# Substitutions in a minibinder against an ArsR/SmtB family transcription factor

Target sequence: MMPHNARPVHEAKAVLFRVLGHPARVRILEILADGEQSVGALQAALGLDSSGTSQHLAALRRVGVVESRRAGTSVFYRVDDPRVFDLLSAGRDIIGRRLTTEQSMLVDLRN

Starting binder, 76 residues: PPSSLDDETEERVFDAMYRAIKRAQAAGEDLEDAFDAVFMEIVASLRAAGIKVTDETLDQLIDISDAVYRRVYGLN

Modelled complex:
Amino acid sequence: MMPHNARPVHEAKAVLFRVLGHPARVRILEILADGEQSVGALQAALGLDSSGTSQHLAALRRVGVVESRRAGTSVFYRVDDPRVFDLLSAGRDIIGRRLTTEQSMLVDLRN
Amino acid sequence: PPSSLDDETEERVFDAMYRAIKRAQAAGEDLEDAFDAVFMEIVASLRAAGIKVTDETLDQLIDISDAVYRRVYGLN
Repeated sequence: MMPHNARPVHEAKAVLFRVLGHPARVRILEILADGEQSVGALQAALGLDSSGTSQHLAALRRVGVVESRRAGTSVFYRVDDPRVFDLLSAGRDIIGRRLTTEQSMLVDLRN
Repeated sequence: PPSSLDDETEERVFDAMYRAIKRAQAAGEDLEDAFDAVFMEIVASLRAAGIKVTDETLDQLIDISDAVYRRVYGLN
């Protein structure tokens, strides 16, 4: 039985999508699709400082999308559940379908 | 300067973050925006207190933020 404070599933899903709906967070996940990355590598790729990068990582961690690993003074991040990449892929496909439809409409108007 | 937060500072950060999130919740504010804003406010406060904010410090803050989130939603 779930704790009495457990969120309804549709609310938890909305939070997940709310968190994922940030360009920097999408970019972090795209980079992590290639494997584990240090915080420094993520910072460099995003063009953000360490605290700004970590703010986004905190949000992703809270919804269970990323986990960290410490090695000495270095911190590495990874995606444990690769199904998040399926979500990103579906989003890309939806965007691509819309763009194709708009291009087709523009061609028709020109004629 | 230390490369990580000691136990007393971690507890104070947790309490400060928890109280800020609970205030935002009571005010009907968007909690995801509140978590984002409070994270950066805590970083600024640690820097103003002369605490070196390293990658290890930031990872501790991410752990604290996750712990606050779980407490607010009654998880685990």

The target is a metalloregulator of the ArsR/SmtB transcription factor family, from Actinomycetota. The site is mostly helical and rich in arginine, including target R7, R18, R25, R61, R62 and R70. It also takes in a stretch of mostly small residues, target S50, S51, S54, Q55 and A58, and strands bearing S68, V75 and Y77. The binder faces this surface with helices 2 and 3.

All structures and binding effects described here are computed predictions rather than experimental measurements. Each mutant carries one substitution in the binder and is compared with the baseline, the best design up to that point.

## D33->E

Q: Binder D33, in helix 2, forms a salt bridge with target R18. How does D33->E compare with the baseline?

A: It is predicted to bind about as well, and D33 stays. E33 makes the same salt bridge, so the extra length appears to add nothing.

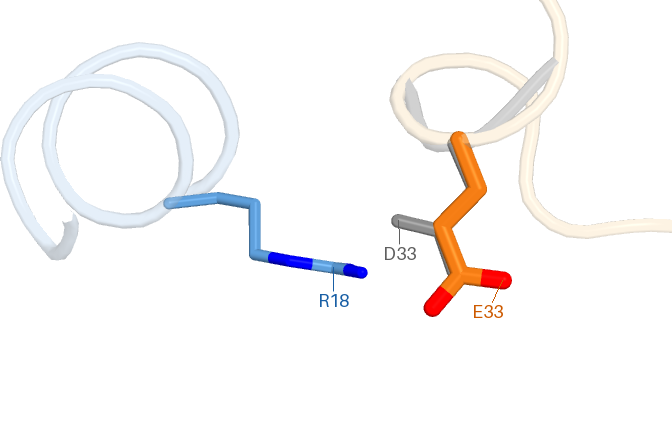
D33->E beside target R18, with the old side chain in gray, the new one in orange and the target's residues in blue. Each close-up shows one of several predicted models, with close polar atoms joined by dashes; the text counts only contacts that most of the models share.

## M40->Y

Q: Binder M40, in helix 2, rests against target S51 and Q55. Does the M40->Y mutant outperform the baseline?

A: No, its predicted binding is far worse, and M40 stays. The mutant has no reliable placement on the target, so its contacts are unknown. A rigid ring may not fit where flexible methionine lies close to the target helix.

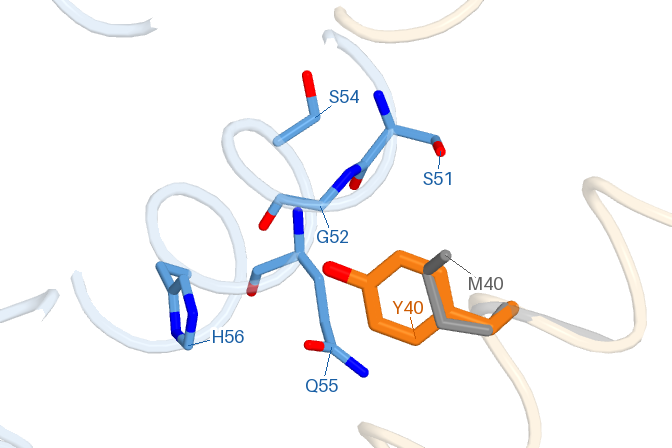
M40->Y overlaid on the baseline's pose, with target S51, G52, S54, Q55 and H56.

## I62->F

Q: Binder I62, in helix 3, sits against target S54, A58 and R61. Is I62->F an improvement?

A: No, it is predicted to be a large step backward and is discarded. No trustworthy bound arrangement emerges. Phenylalanine is plausibly too bulky for the space between the binder and target helices.

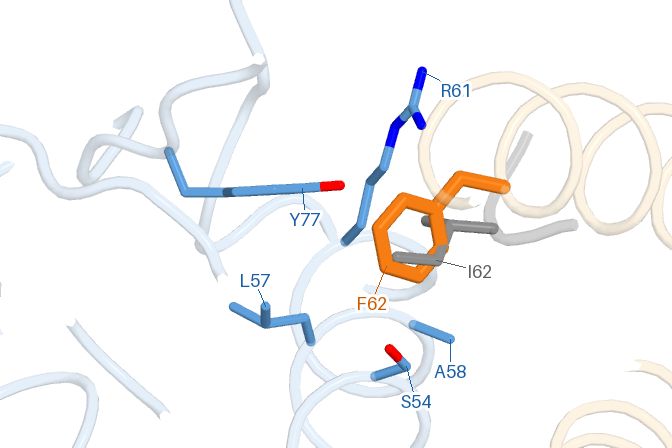
I62->F among target S54, L57, A58, R61 and Y77.

## M40->A

Q: M40->A trims the binder side chain that covers target S51 and Q55 to a methyl group. Would you keep it or drop it?

A: Drop it; modelled binding suffers. A40 loses S51 and only grazes Q55. Together with the tyrosine result, this suggests that the position needs both reach and a slim, adaptable shape.

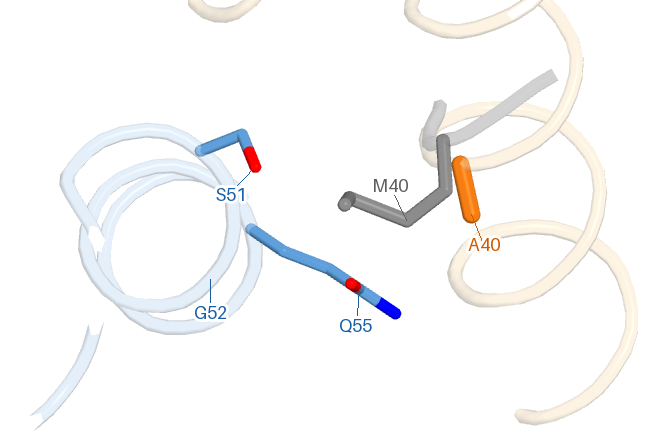
M40->A near target S51, G52 and Q55.

## Y69->R

Q: Binder Y69, in helix 3, hydrogen-bonds to target R7 and leans on target R62. What does Y69->R do to binding?

A: It sharply weakens predicted binding, so Y69 remains. The mutant cannot be positioned with confidence. A likely cause is that it puts a positive charge between target arginines while removing the ring and hydroxyl that engage them.

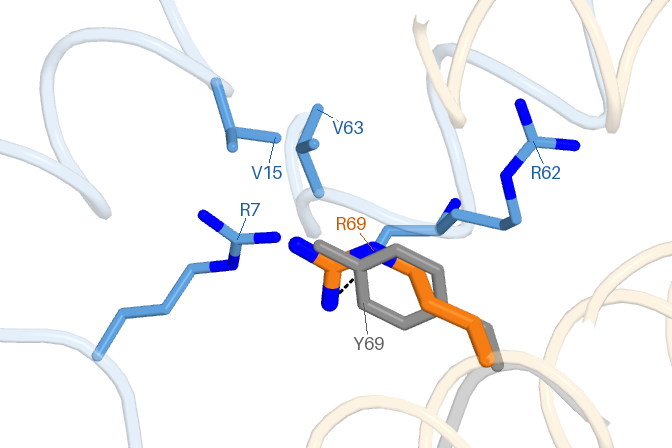
Y69->R with target R7, V15, R62 and V63.

## E32->Y

Q: Binder E32, in helix 2, lies against target V15, R18 and V19 and forms a salt bridge with target R62. How does E32->Y fare against the baseline?

A: It is expected to underperform and is not adopted. Y32 retains only the contact with V15. Elsewhere, binder M40 picks up target G52, but binder Y69 loses its hydrogen bond to target R7. Glutamate seems to suit this spot because its carbon stem can lie along the valines while its tip pairs with arginine.

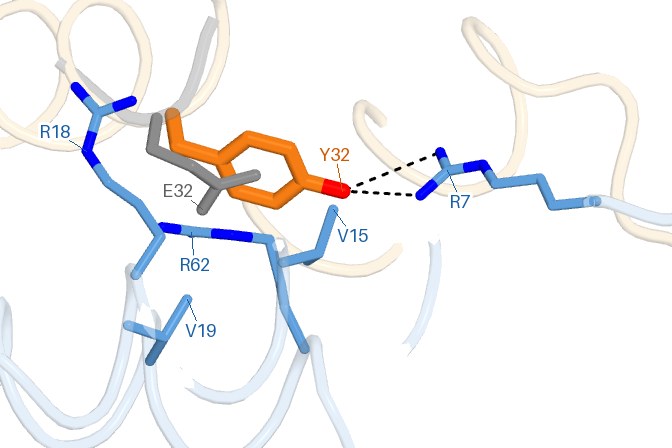
E32->Y with target R7, V15, R18, V19 and R62.

## Y69->W

Q: Y69->W puts a larger aromatic group in place of the binder tyrosine that meets target R7 and R62. Does this mutant bind better than the baseline?

A: No, it is computed to do far worse, and tyrosine stays. Its bound geometry is too uncertain to interpret. Aromatic character alone appears insufficient: tyrosine's size, its hydroxyl or both probably matter.

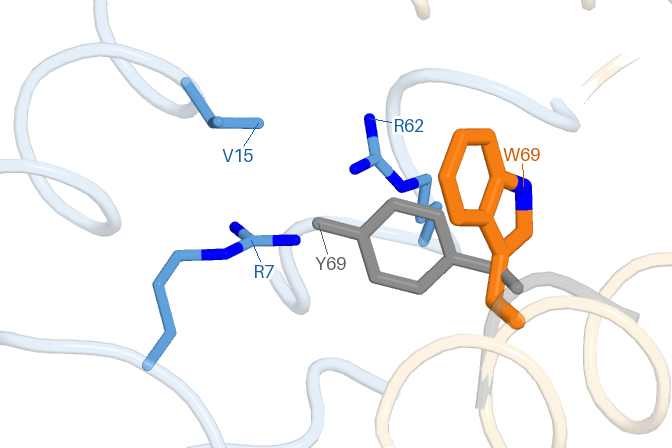
Y69->W beside target R7, V15 and R62.

## I62->N

Q: I62->N places a small polar amide where the binder's isoleucine touches target S54, A58 and R61. Does it improve on the baseline?

A: No, the prediction is a step backward, and the baseline is unchanged. N62 still touches A58 and gains a hydrogen bond to target Y77, while binder D59 gains a salt bridge with R61. These additions apparently fail to repay the lost packing against S54 and R61.

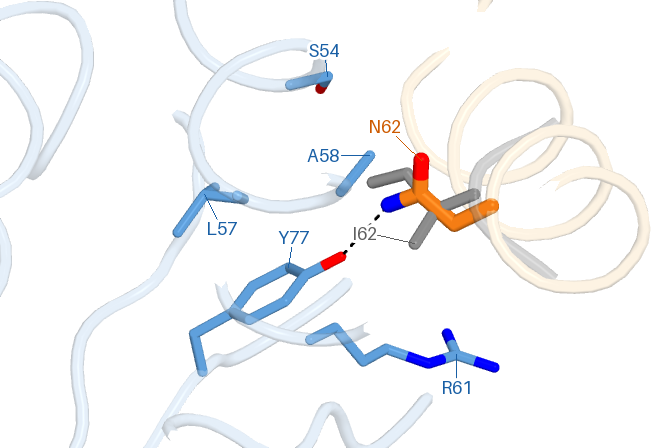
I62->N among target S54, L57, A58, R61 and Y77.

## Y73->D

Q: Binder Y73, in helix 3, lies against target R7. Is Y73->D worth keeping?

A: No, drop it; predicted binding declines. D73 forms a salt bridge with R7, and binder M40 gains contact with target G52. A charge pair that is probably exposed to water may be worth less than a broad ring against the arginine.

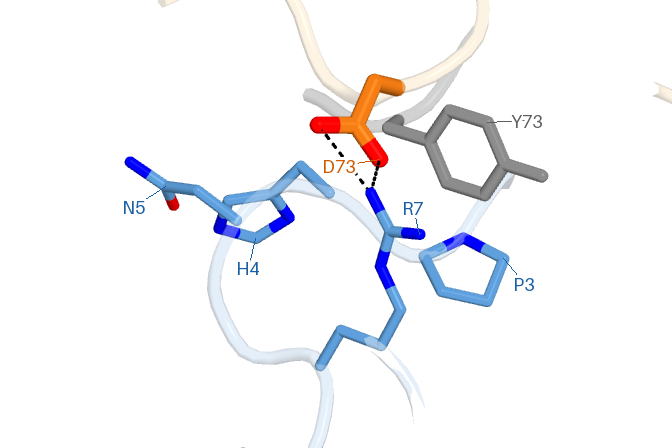
Y73->D near target P3, H4, N5 and R7.

## R47->M

Q: Binder R47, in helix 2, only brushes target S51. What effect does R47->M have?

A: It greatly weakens computed binding, so R47 is retained. The mutant yields no dependable complex. The arginine's slight contact does not explain so large a loss.

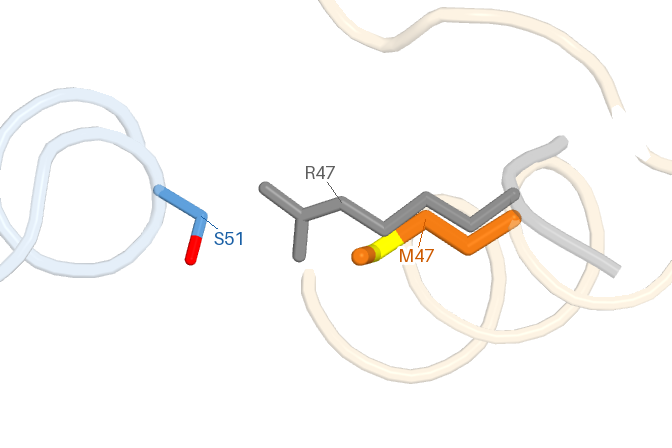
R47->M beside target S51.

## D66->Y

Q: Binder D66, in helix 3, rests against target R61 and forms a salt bridge with it. How does D66->Y measure up to the baseline?

A: It is predicted to fall far short and is set aside. Where this mutant would sit is unclear. Losing the negative charge beside R61, adding a bulky ring, or both could be responsible.

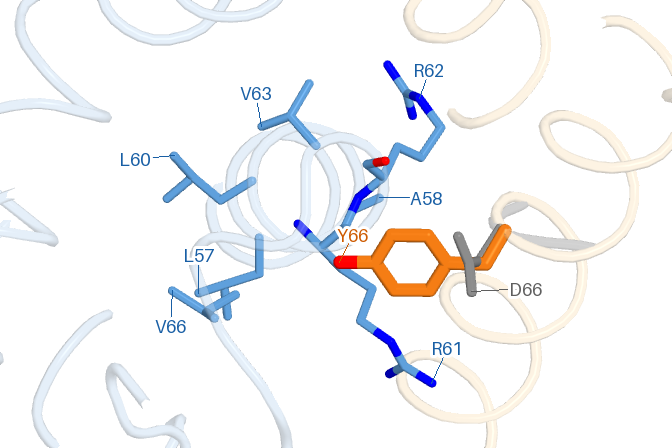
D66->Y overlaid on the baseline's pose, with target residues including A58, R61 and R62.

## I62->E

Q: I62->E brings a negative charge to the binder position that contacts target S54, A58 and R61. Does the mutant outperform the baseline?

A: Yes, it is predicted to bind better, and it becomes the baseline. E62 preserves those contacts, adds packing against target Y77, hydrogen-bonds to S54 and Y77, and forms a salt bridge with R61. Binder D59 also gains a salt bridge with R61. Glutamate probably succeeds by supplying both a stem long enough to pack and a charged tip for the polar neighbors, a combination asparagine lacks.

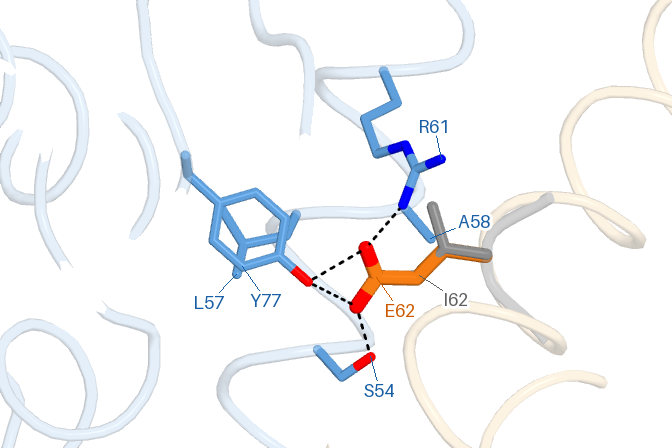
I62->E among target S54, L57, A58, R61 and Y77.

## D66->E

Q: In the baseline carrying E62, binder D66 makes only glancing contact with target R61 and R62. Is D66->E an improvement?

A: Yes, modelled binding improves, and the substitution is carried forward. E66 lies against R61 and forms a salt bridge with it. The extra methylene likely lets the carboxylate reach an arginine that binder E62 now also engages.

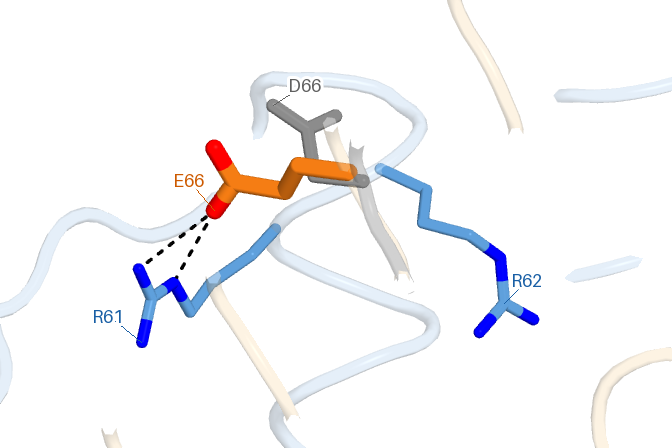
D66->E beside target R61 and R62.

## D63->E

Q: Binder D63, in helix 3, now forms salt bridges with target R61 and R70. Would you keep D63->E or drop it?

A: Drop it; binding is expected to suffer. E63 has the same partners, so the contacts do not account for the loss. Where aspartate already reaches, a longer side chain may only add flexibility that must be given up on binding.

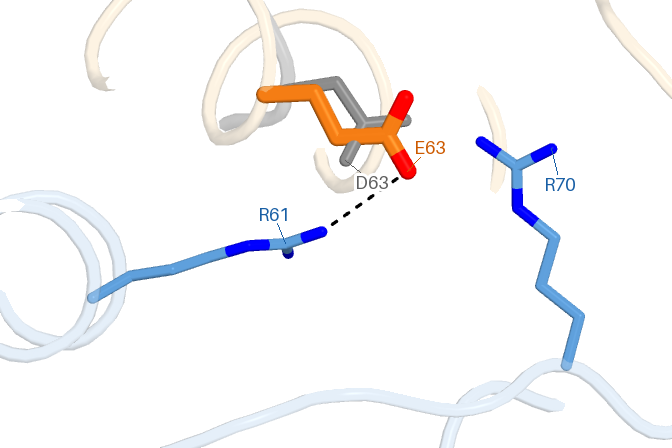
D63->E with target R61 and R70.

## D59->L

Q: Binder D59, in helix 3, forms salt bridges with target R61 and R70, hydrogen-bonds to target S68 and touches target V75. What does D59->L do to binding?

A: It strengthens predicted binding, and L59 joins the baseline. Leucine keeps only the V75 contact. Packing is also lost between binder D55 and target V39, and between binder E66 and target R61, so the contacts alone do not explain the gain. Possibly a nonpolar side chain suits the valine better, and avoids the cost of stripping water from another acid near binder E62 and D63.

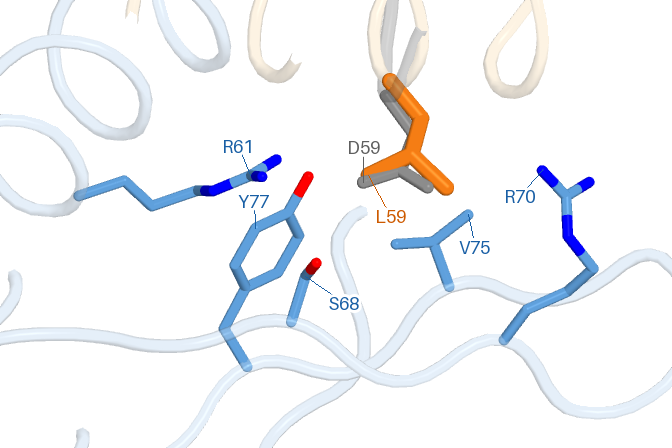
D59->L with target R61, S68, R70, V75 and Y77.

## D33->G

Q: D33->G removes the binder side chain that pairs with target R18. How does this mutant compare with the baseline?

A: The two are predicted to be roughly level, and D33 stays. G33 hardly contacts R18, so this salt bridge appears dispensable, perhaps because binder D30 also pairs with that arginine.

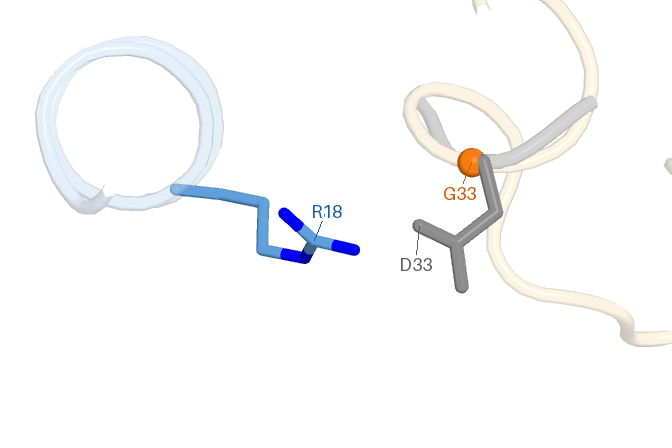
D33->G beside target R18.

## E62->L

Q: Binder E62 nestles against target S54, A58, R61 and Y77, with hydrogen bonds to S54 and Y77 and a salt bridge to R61. Does E62->L outperform the baseline?

A: No, its computed binding is far worse, and E62 stays. L62 touches the same residues plus target L57 and has a backbone hydrogen bond with R61, while binder M40 gains target G52. The carboxylate's hydrogen bonds and salt bridge are gone, however, and extra nonpolar contact apparently cannot replace them.

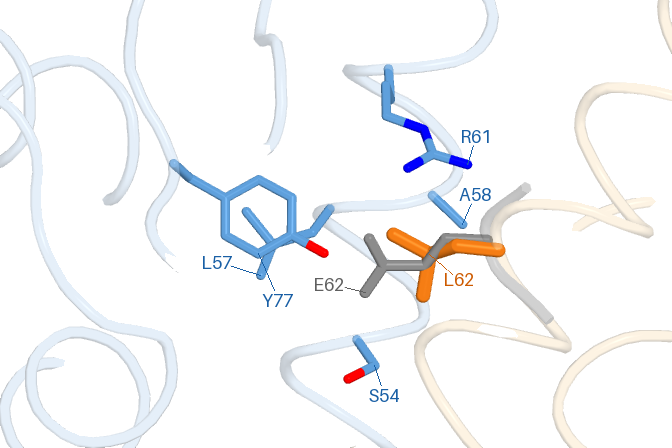
E62->L among target S54, L57, A58, R61 and Y77.

## The design with D59->L, I62->E and D66->E

The best design carries these three substitutions, all in helix 3. It is predicted to bind far better than the starting binder, and its interface is modelled with confidence.

Final sequence: PPSSLDDETEERVFDAMYRAIKRAQAAGEDLEDAFDAVFMEIVASLRAAGIKVTDETLLQLEDISEAVYRRVYGLN

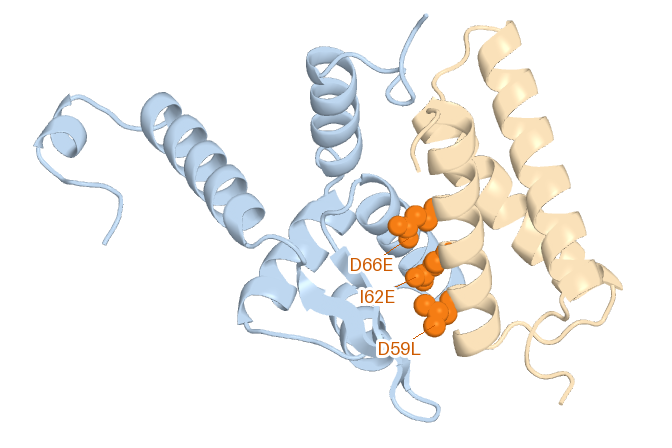
The whole final complex, with the target in pale blue, the binder in pale orange and the side chains from D59->L, I62->E and D66->E as orange spheres.

## What this target wants from a binder

The predictions favor acidic side chains of suitable length around target R61: glutamate at binder positions 62 and 66, and aspartate at 63. Position 62 does best when it combines packing with polar bonds to target S54, R61 and Y77. At binder position 59, beside target V75, leucine is preferred to aspartate.

Around target R7 and R62, the predictions favor tyrosine at binder positions 69 and 73 and glutamate at 32. Flexible binder M40 suits target S51 and Q55, and binder R47 is best retained, though the reason is unclear. Binder position 33 tolerates glutamate or glycine. Binder F35, D36, F39, V43, L58 and S65 also line the modelled interface, but no mutant tests them.

The predictions argue against aromatic rings at binder positions 32, 40, 62 and 66, alanine at 40, asparagine or leucine at 62, and arginine or tryptophan at 69. They also caution against pairing every target arginine with an acid: aspartate makes salt bridges at both 59 and 73, yet an uncharged side chain is predicted to bind better at each.